# Minibinder design against an Inquilinus FHA domain-containing protein

The starting design was an 84-residue minibinder that laid its first strand alongside a strand of the target, an FHA domain-containing protein from Inquilinus sp.

Target sequence: MGDRVQSIVIGRDERCDLIISSYFASRRHAVVEKRRDRFILTDESSNGTFVVPRQSAEIYLKRESLPLIGRGTISLGAAPGGDDAHTIDYAIGPPD

Starting design: FANPNSPALRLEAPLPRRDVRRSIARMVRRRRGRIYPLPPSTGYNYAIVFYDPERRRLFAIAIRRDPLDPRGRIYRFVPVLQEL

The predicted pose of the binder on its target:
């Protein structure tokens, strides 16, 4: 079993691992890194990243990092709302 | 059976609002992946499985069509943490 998958690149560019086709998103917007047993989200965008953990207040990241815990949403370049193409649901769970 | 030693991250994102079939075809073509139908118990219709030579890993993108959303549907990116 390997544990060397180090990062997932998120953005509008087709070369990203997770592609978000929204004008709010930068071509390379954010990266999620696996560090040991944690997943760290880092914003690399122009407009920032909005994280809303379940039942928690919104967190805005601008060139900053945040450990992802539990579940919630990540919105690229604009706050979440309505029927948002720029919003990702995340969840940390047992190994698949 | 695999030894489940670390947590998994699930990311679910919408497919582009237009041209869902073209978006899926582009993912397959660009990643040189193969499409596999998935059992209904998974909650997804298909997976695109591809090898990432930079990471030396198989990756899977599961795609779910939501009949309540006419614009297309969400794919789940699940890194497969197995060496080839």
């Amino acid at each position: 079993m390997g544990d060397r998958v180090q990062s997932i690149v998120i953005g509008r560019d087709e070369r990203c691992d997770l592609i978000i086709s929204s004008y709010f998103a930068s071509r390379r917007h954010a990266v999620v890194e696996k560090r040991r047993d944690r997943f760290i989200l880092t914003d690399e965008s122009s407009n920032g990243t909005f994280v809303v953990p379940r039942q928690s207040a919104e967190i805005y990241l601008k060139r900053e990092s945040l450990p992802l815990i539990g579940r919630g949403t990540i919105s690229l370049g604009a706050a979440p709302g309505g029927d948002d193409a720029h919003t990702i649901d995340y969840a940390i769970g047992p190994p698949d | 059976f695999a030894n489940p030693n670390s947590p998994a991250l699930r990311l679910e994102a919408p497919l582009p609002r237009r041209d869902v079939r073209r978006s899926i075809a582009r993912m397959v073509r660009r990643r040189r992946g193969r499409i596999y139908p998935l059992p209904p118990s998974t909650g997804y219709n298909y997976a695109i499985v591809f090898y990432d030579p930079e990471r030396r890993r198989l990756f899977a993108i599961a795609i779910r069509r939501d009949p309540l959303d006419p614009r297309g549907r969400i794919y789940r990116f699940v890194p497969v943490l197995q060496e080839l």

Binder A8, R10 and E12 made backbone hydrogen bonds with target G93, A91 and D89. Between them, binder L9 packed on target V32, F39 and I92, and binder L11 on target L18, I88 and Y90. Arginines of the binder's first helix reached target E14 and C16, while later strands covered target V5 and I8.

All structures and binding outcomes here came from computation, with nothing measured. Every mutation was in the binder, and each variant was built on and compared with the current lead, the best design up to that point.

## 1. R26E+R31E

R26E+R31E was predicted to weaken binding greatly. In the first helix, R26 had formed a salt bridge with target E14, and R31 had hydrogen-bonded to the backbone of target C16. The variant could not be placed reliably on the target. Glutamates may have been repelled by this acidic region, though neither mutation was tested alone.

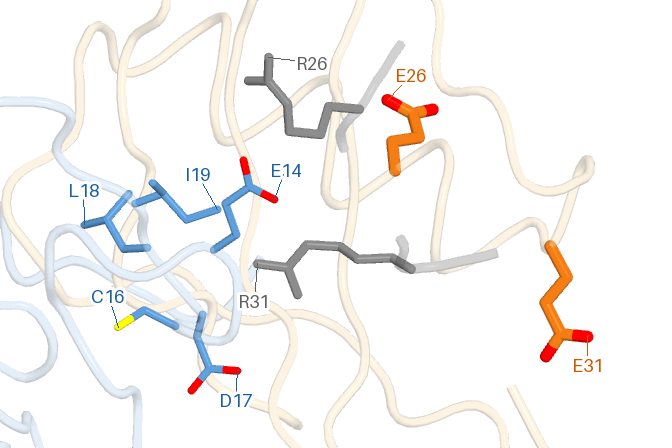
R26E and R31E are overlaid on the earlier pose near target E14, C16 and D17, with old side chains gray, new ones orange and target residues blue. Each close-up shows one of several predicted models, with close polar atoms joined by dashes; a bond that most other predictions lack is treated as absent in the text.

## 2. R26Q+F59M

With R26Q+F59M, the modelled interaction got stronger. Position 26 gave up its salt bridge to target E14, and both position 59 and nearby binder R57, in the fourth strand, stopped packing on target V5. These losses did not explain the gain, but suggested that the contacts were dispensable. Both mutations were carried forward in the new lead.

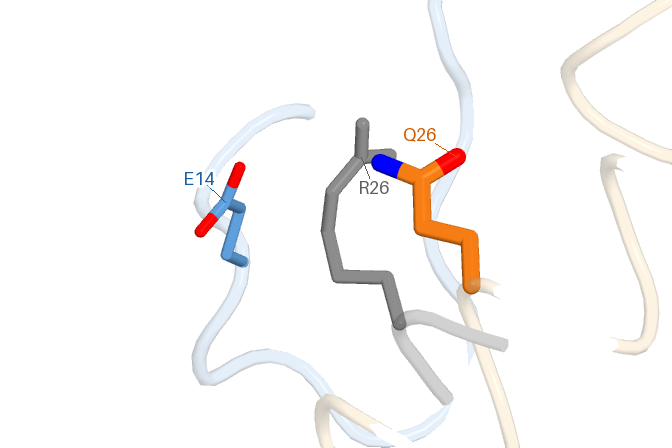
R26Q is shown with target E14.

## 3. R30F+R55S

Predicted affinity was much lower for R30F+R55S. In the lead, helix residue R30 formed a salt bridge with target E14, while loop residue R55 paired with target D17 and bonded to the backbone of target S7. Neither replacement could supply a positive charge, which may be why no dependable binding pose emerged.

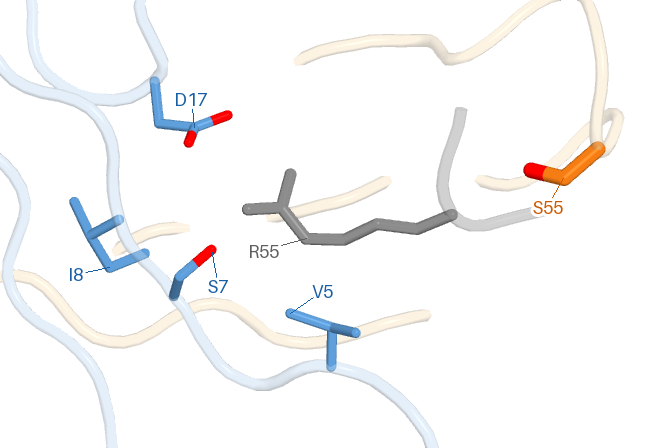
R55S is overlaid on the earlier pose beside target V5, S7, I8 and D17.

## 4. A8L+P16L

A8L+P16L made the modelled interaction far weaker. Both sites lay in the first strand, where A8 had paired with the backbone of target G93 and P16 had only grazed target S21. The variant's placement was uncertain. Crowding by leucine or loss of proline's rigidity could each have disturbed the strand.

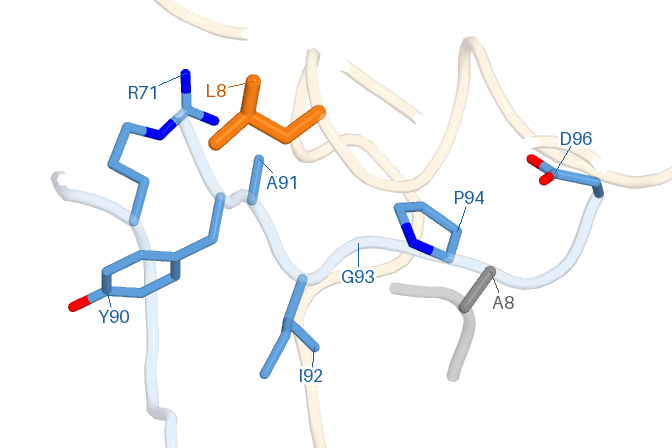
A8L is overlaid on the earlier pose near target I92, G93 and P94.

## 5. R30M

R30M was predicted to weaken binding sharply. Methionine kept a long, flexible side chain but lost the packing and salt bridge with target E14. The binder shifted, bringing its F77 onto target L18 and its P79 onto target I8. That packing apparently could not replace the charged contact.

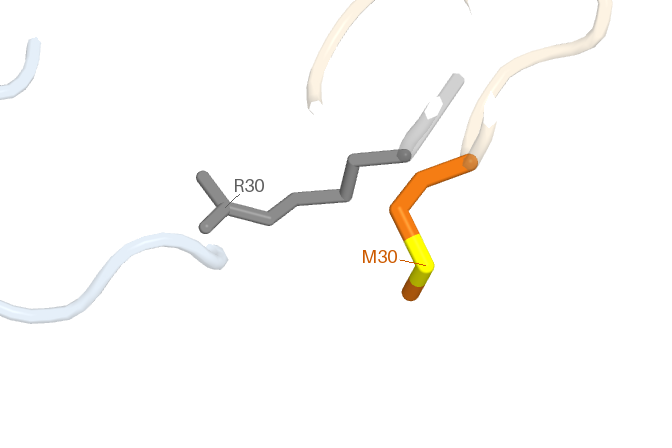
R30M is shown with the old binder laid onto the new pose and no target residue close enough to draw.

## 6. A8S+F77M

For A8S+F77M, predicted affinity was lower. S8 kept the strand pairing with target G93 and added hydrogen bonds to the backbone of target G93 and P94. In the fifth strand, F77 had rested on target I8, whereas M77 met target L18 in a shifted pose. Binder R76 also gained a salt bridge to target D89. The extra polar contacts brought no net benefit, and the cost could not be assigned to either mutation.

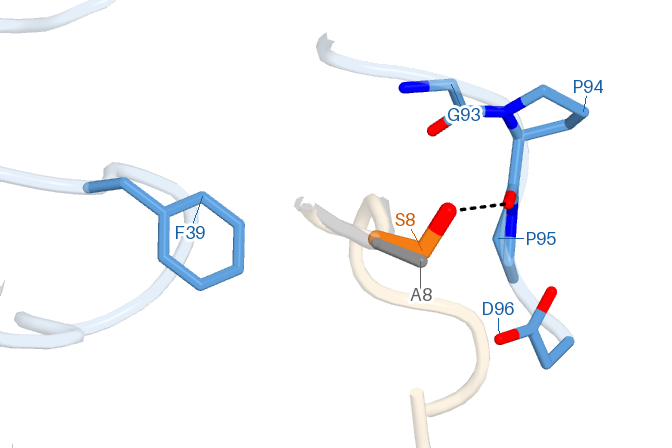
A8S is shown with target G93, P94 and P95.

## 7. A13R

The modelled interaction got much weaker with A13R. This first-strand alanine had packed on target L18, but arginine found no lasting contact and the binder docked differently. A long, charged side chain was probably a poor fit for that hydrophobic spot.

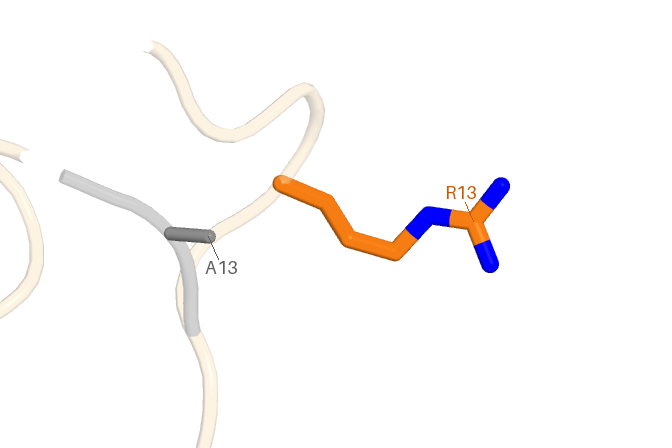
A13R is shown with the old binder laid onto the new pose and no target residue within drawing range.

## 8. R30F

R30F alone lowered predicted affinity steeply. Phenylalanine could not reproduce the salt bridge to target E14, and the model settled on no trustworthy pose. This mutation was therefore enough for a large loss even with binder R55 intact.

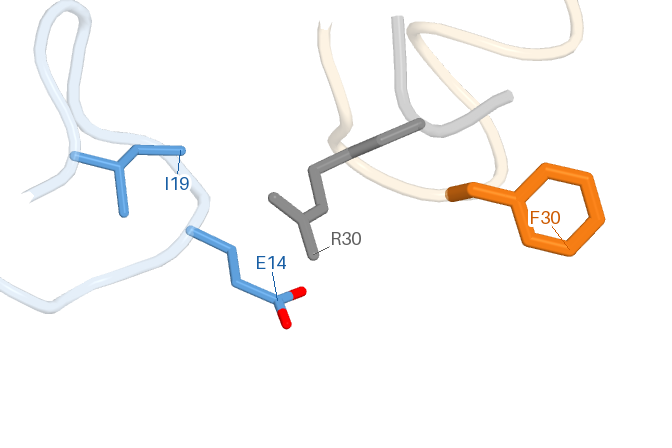
R30F is overlaid on the earlier pose beside target E14 and I19.

## 9. R30Y+F77D

R30Y+F77D was predicted to weaken binding substantially. Y30 packed on target E14 and R15 but had no charge for a salt bridge, and D77 lost the hydrophobic contact with target I8. Binder A13 and P14 came away from target L18 and A85. A new salt bridge between binder R10 and target D96 evidently did not compensate.

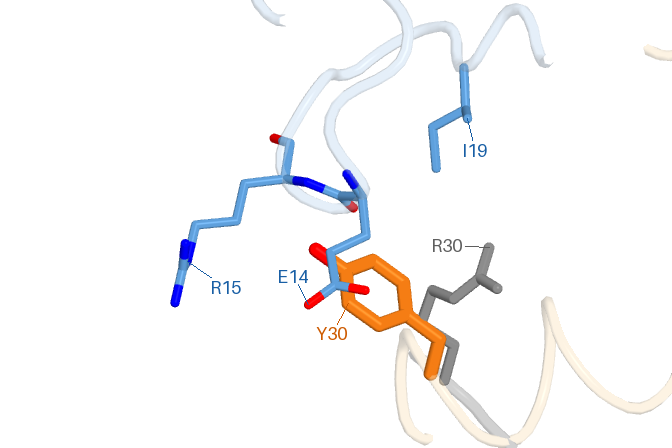
R30Y is shown with target E14, R15 and I19.

## 10. R76K

Predicted affinity fell with R76K. The mutation preserved the positive charge in the fifth strand, and neither side chain held a consistent contact with the target. The contacts left this loss unexplained.

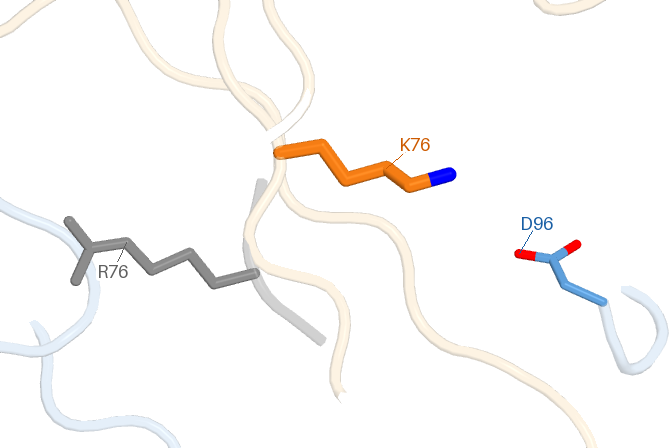
R76K is shown near target D96, with the old binder laid onto the new pose.

## 11. R21E

R21E was predicted to strengthen binding greatly. Neither residue at this first-helix position made a stable target contact, but the pose shifted. Binder A2 gained packing on target P95, and binder D19 on target I19. Binder A13 moved from target L18 to I88, while binder L11 and P14 left target I8 and A85.

The effect seemed indirect: reversing a charge in an arginine-rich helix may have changed how that helix preferred to sit. This variant became the current lead.

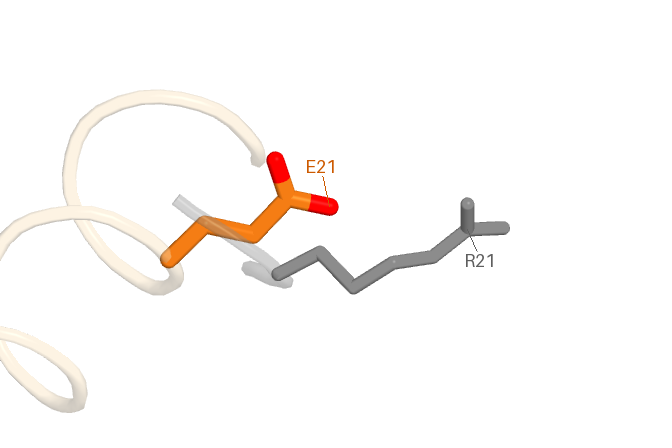
R21E is shown with the old binder laid onto the new pose and no target residue near enough to include.

## 12. Q26R

Restoring the original arginine with Q26R left predicted affinity essentially unchanged. In the lead's new pose, both residues hydrogen-bonded to the backbone of target R15 and packed on target R15 and C16. These contacts apparently needed no charge, and the lead kept Q26.

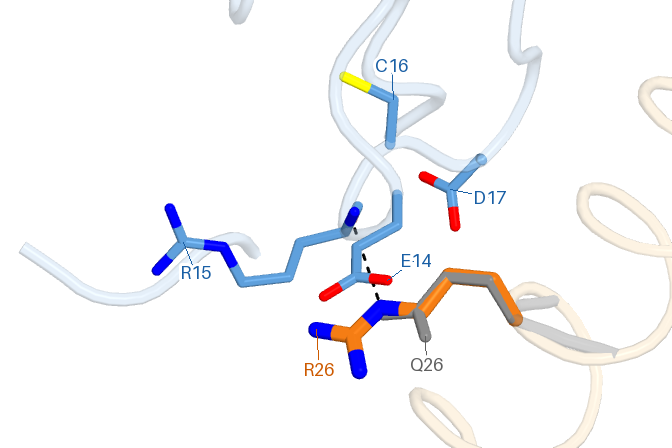
Q26R is shown with target E14, R15, C16 and D17.

## 13. P7I+R30Y

P7I+R30Y gave a far weaker modelled interaction. In the loop before the first strand, I7 kept proline's packing on target D37 and F39 and added target I92, but lost the backbone hydrogen bond to target K34.

R30 had by now moved to a salt bridge with target D17 and hydrogen bonds with target D3, R4 and S7. Y30 kept none of these, and the binder shifted. Earlier results at position 30 made tyrosine the likelier cause, although P7I may have contributed.

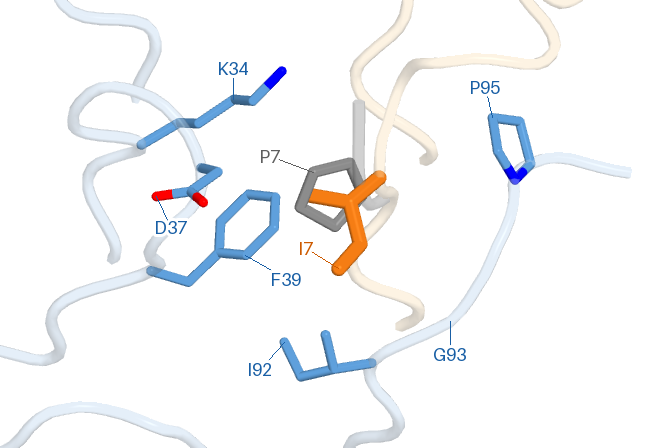
P7I is shown with target K34, D37, F39 and I92.

## 14. R10P

Predicted affinity dropped drastically with R10P. R10 had made a backbone hydrogen bond with target A91 in the middle of the paired strand, and the variant had no reliable docked position. Proline lacks an amide hydrogen and distorts strands, so it probably broke the pairing.

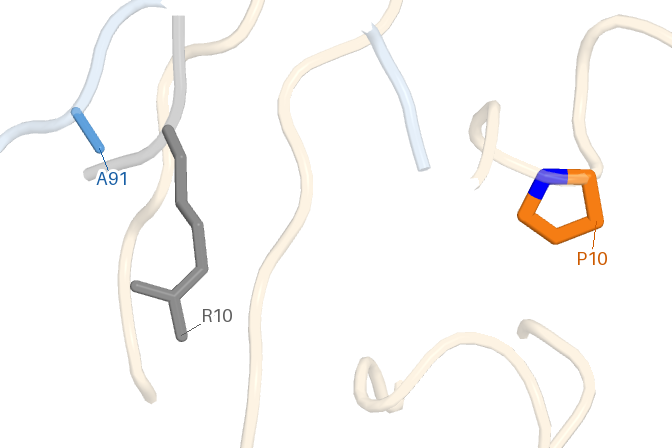
R10P is overlaid on the earlier pose beside target A91.

## 15. L15F+R22Y

L15F+R22Y was predicted to weaken binding by a wide margin. First-strand L15 had packed on target I20, and helix residue R22 had brushed target E14 and I19. Neither aromatic replacement kept a contact. Binder L11 gained target L18, but binder A13 left target I88 and binder R30 lost its bonds to the backbone of target D3 and S7. The rings may have fitted poorly, with effects reaching beyond their own sites.

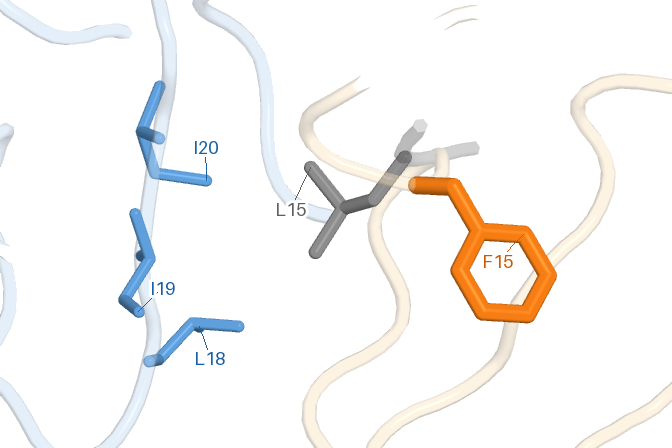
L15F is shown with target L18, I19 and I20.

## 16. S6Y+R30K

The modelled interaction stayed about as strong with S6Y+R30K. Loop residue Y6 lost serine's hydrogen bond to target K34, and binder P7 lost its contacts there and with target D37 and F39. Binder R10 and L11 gained packing on target A91 and L18.

K30 preserved the salt bridge to target D17 and the hydrogen bonds to target R4 and S7, suggesting that a positive charge mattered more than arginine itself. Neither mutation was carried forward.

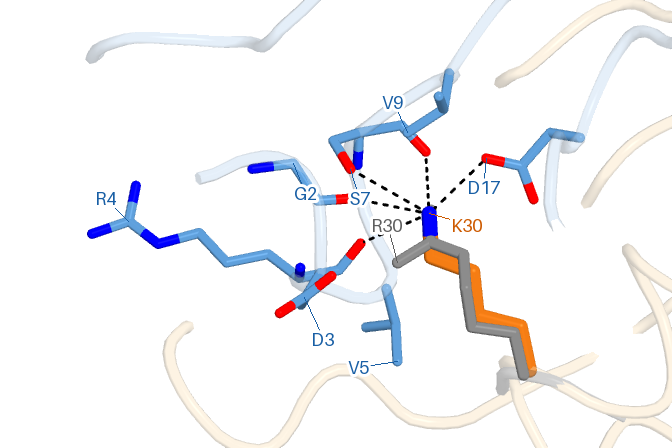
R30K is shown with target G2, D3, R4, S7 and D17.

## Final design and what the target favors

The best design was variant 11, carrying R21E+R26Q+F59M. Its interface was modelled with confidence, and its predicted affinity was far higher than that of the starting design.

Final sequence: FANPNSPALRLEAPLPRRDVERSIAQMVRRRRGRIYPLPPSTGYNYAIVFYDPERRRLMAIAIRRDPLDPRGRIYRFVPVLQEL

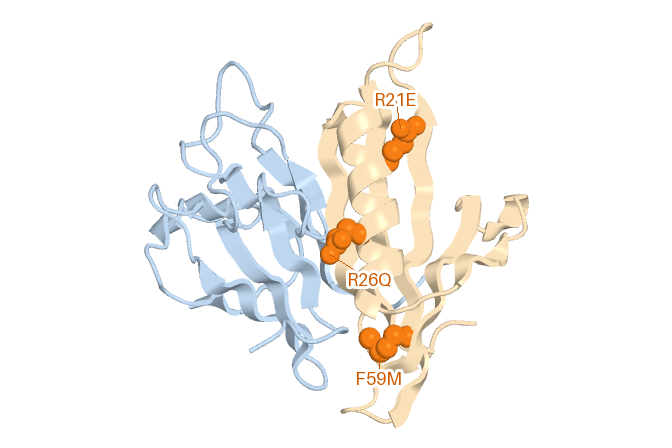
The whole final complex is shown with the target pale blue, the binder pale orange and the side chains that differ from the start as orange spheres.

The predictions favored an unbroken strand pairing binder positions 8, 10 and 12 with target G93, A91 and D89. Binder L9 and L11 supplied hydrophobic packing along it, with a small residue at 13 against target I88 and leucine at 15 against target I20. On the helix, they favored a long, positive side chain at 30, reaching target D17 and S7, with binder R31 also pairing with target D17. Position 26 accepted glutamine or arginine, while glutamate at 21 and arginine at 76 were preferred for reasons the contacts did not reveal.

The changes to avoid, according to the predictions, were proline at 10, arginine at 13 and methionine or an aromatic residue at 30. Glutamates at 26 and 31, leucines at 8 and 16, aromatic rings at 15 and 22, and replacements for F77 were also disfavored, but were tested only in combination.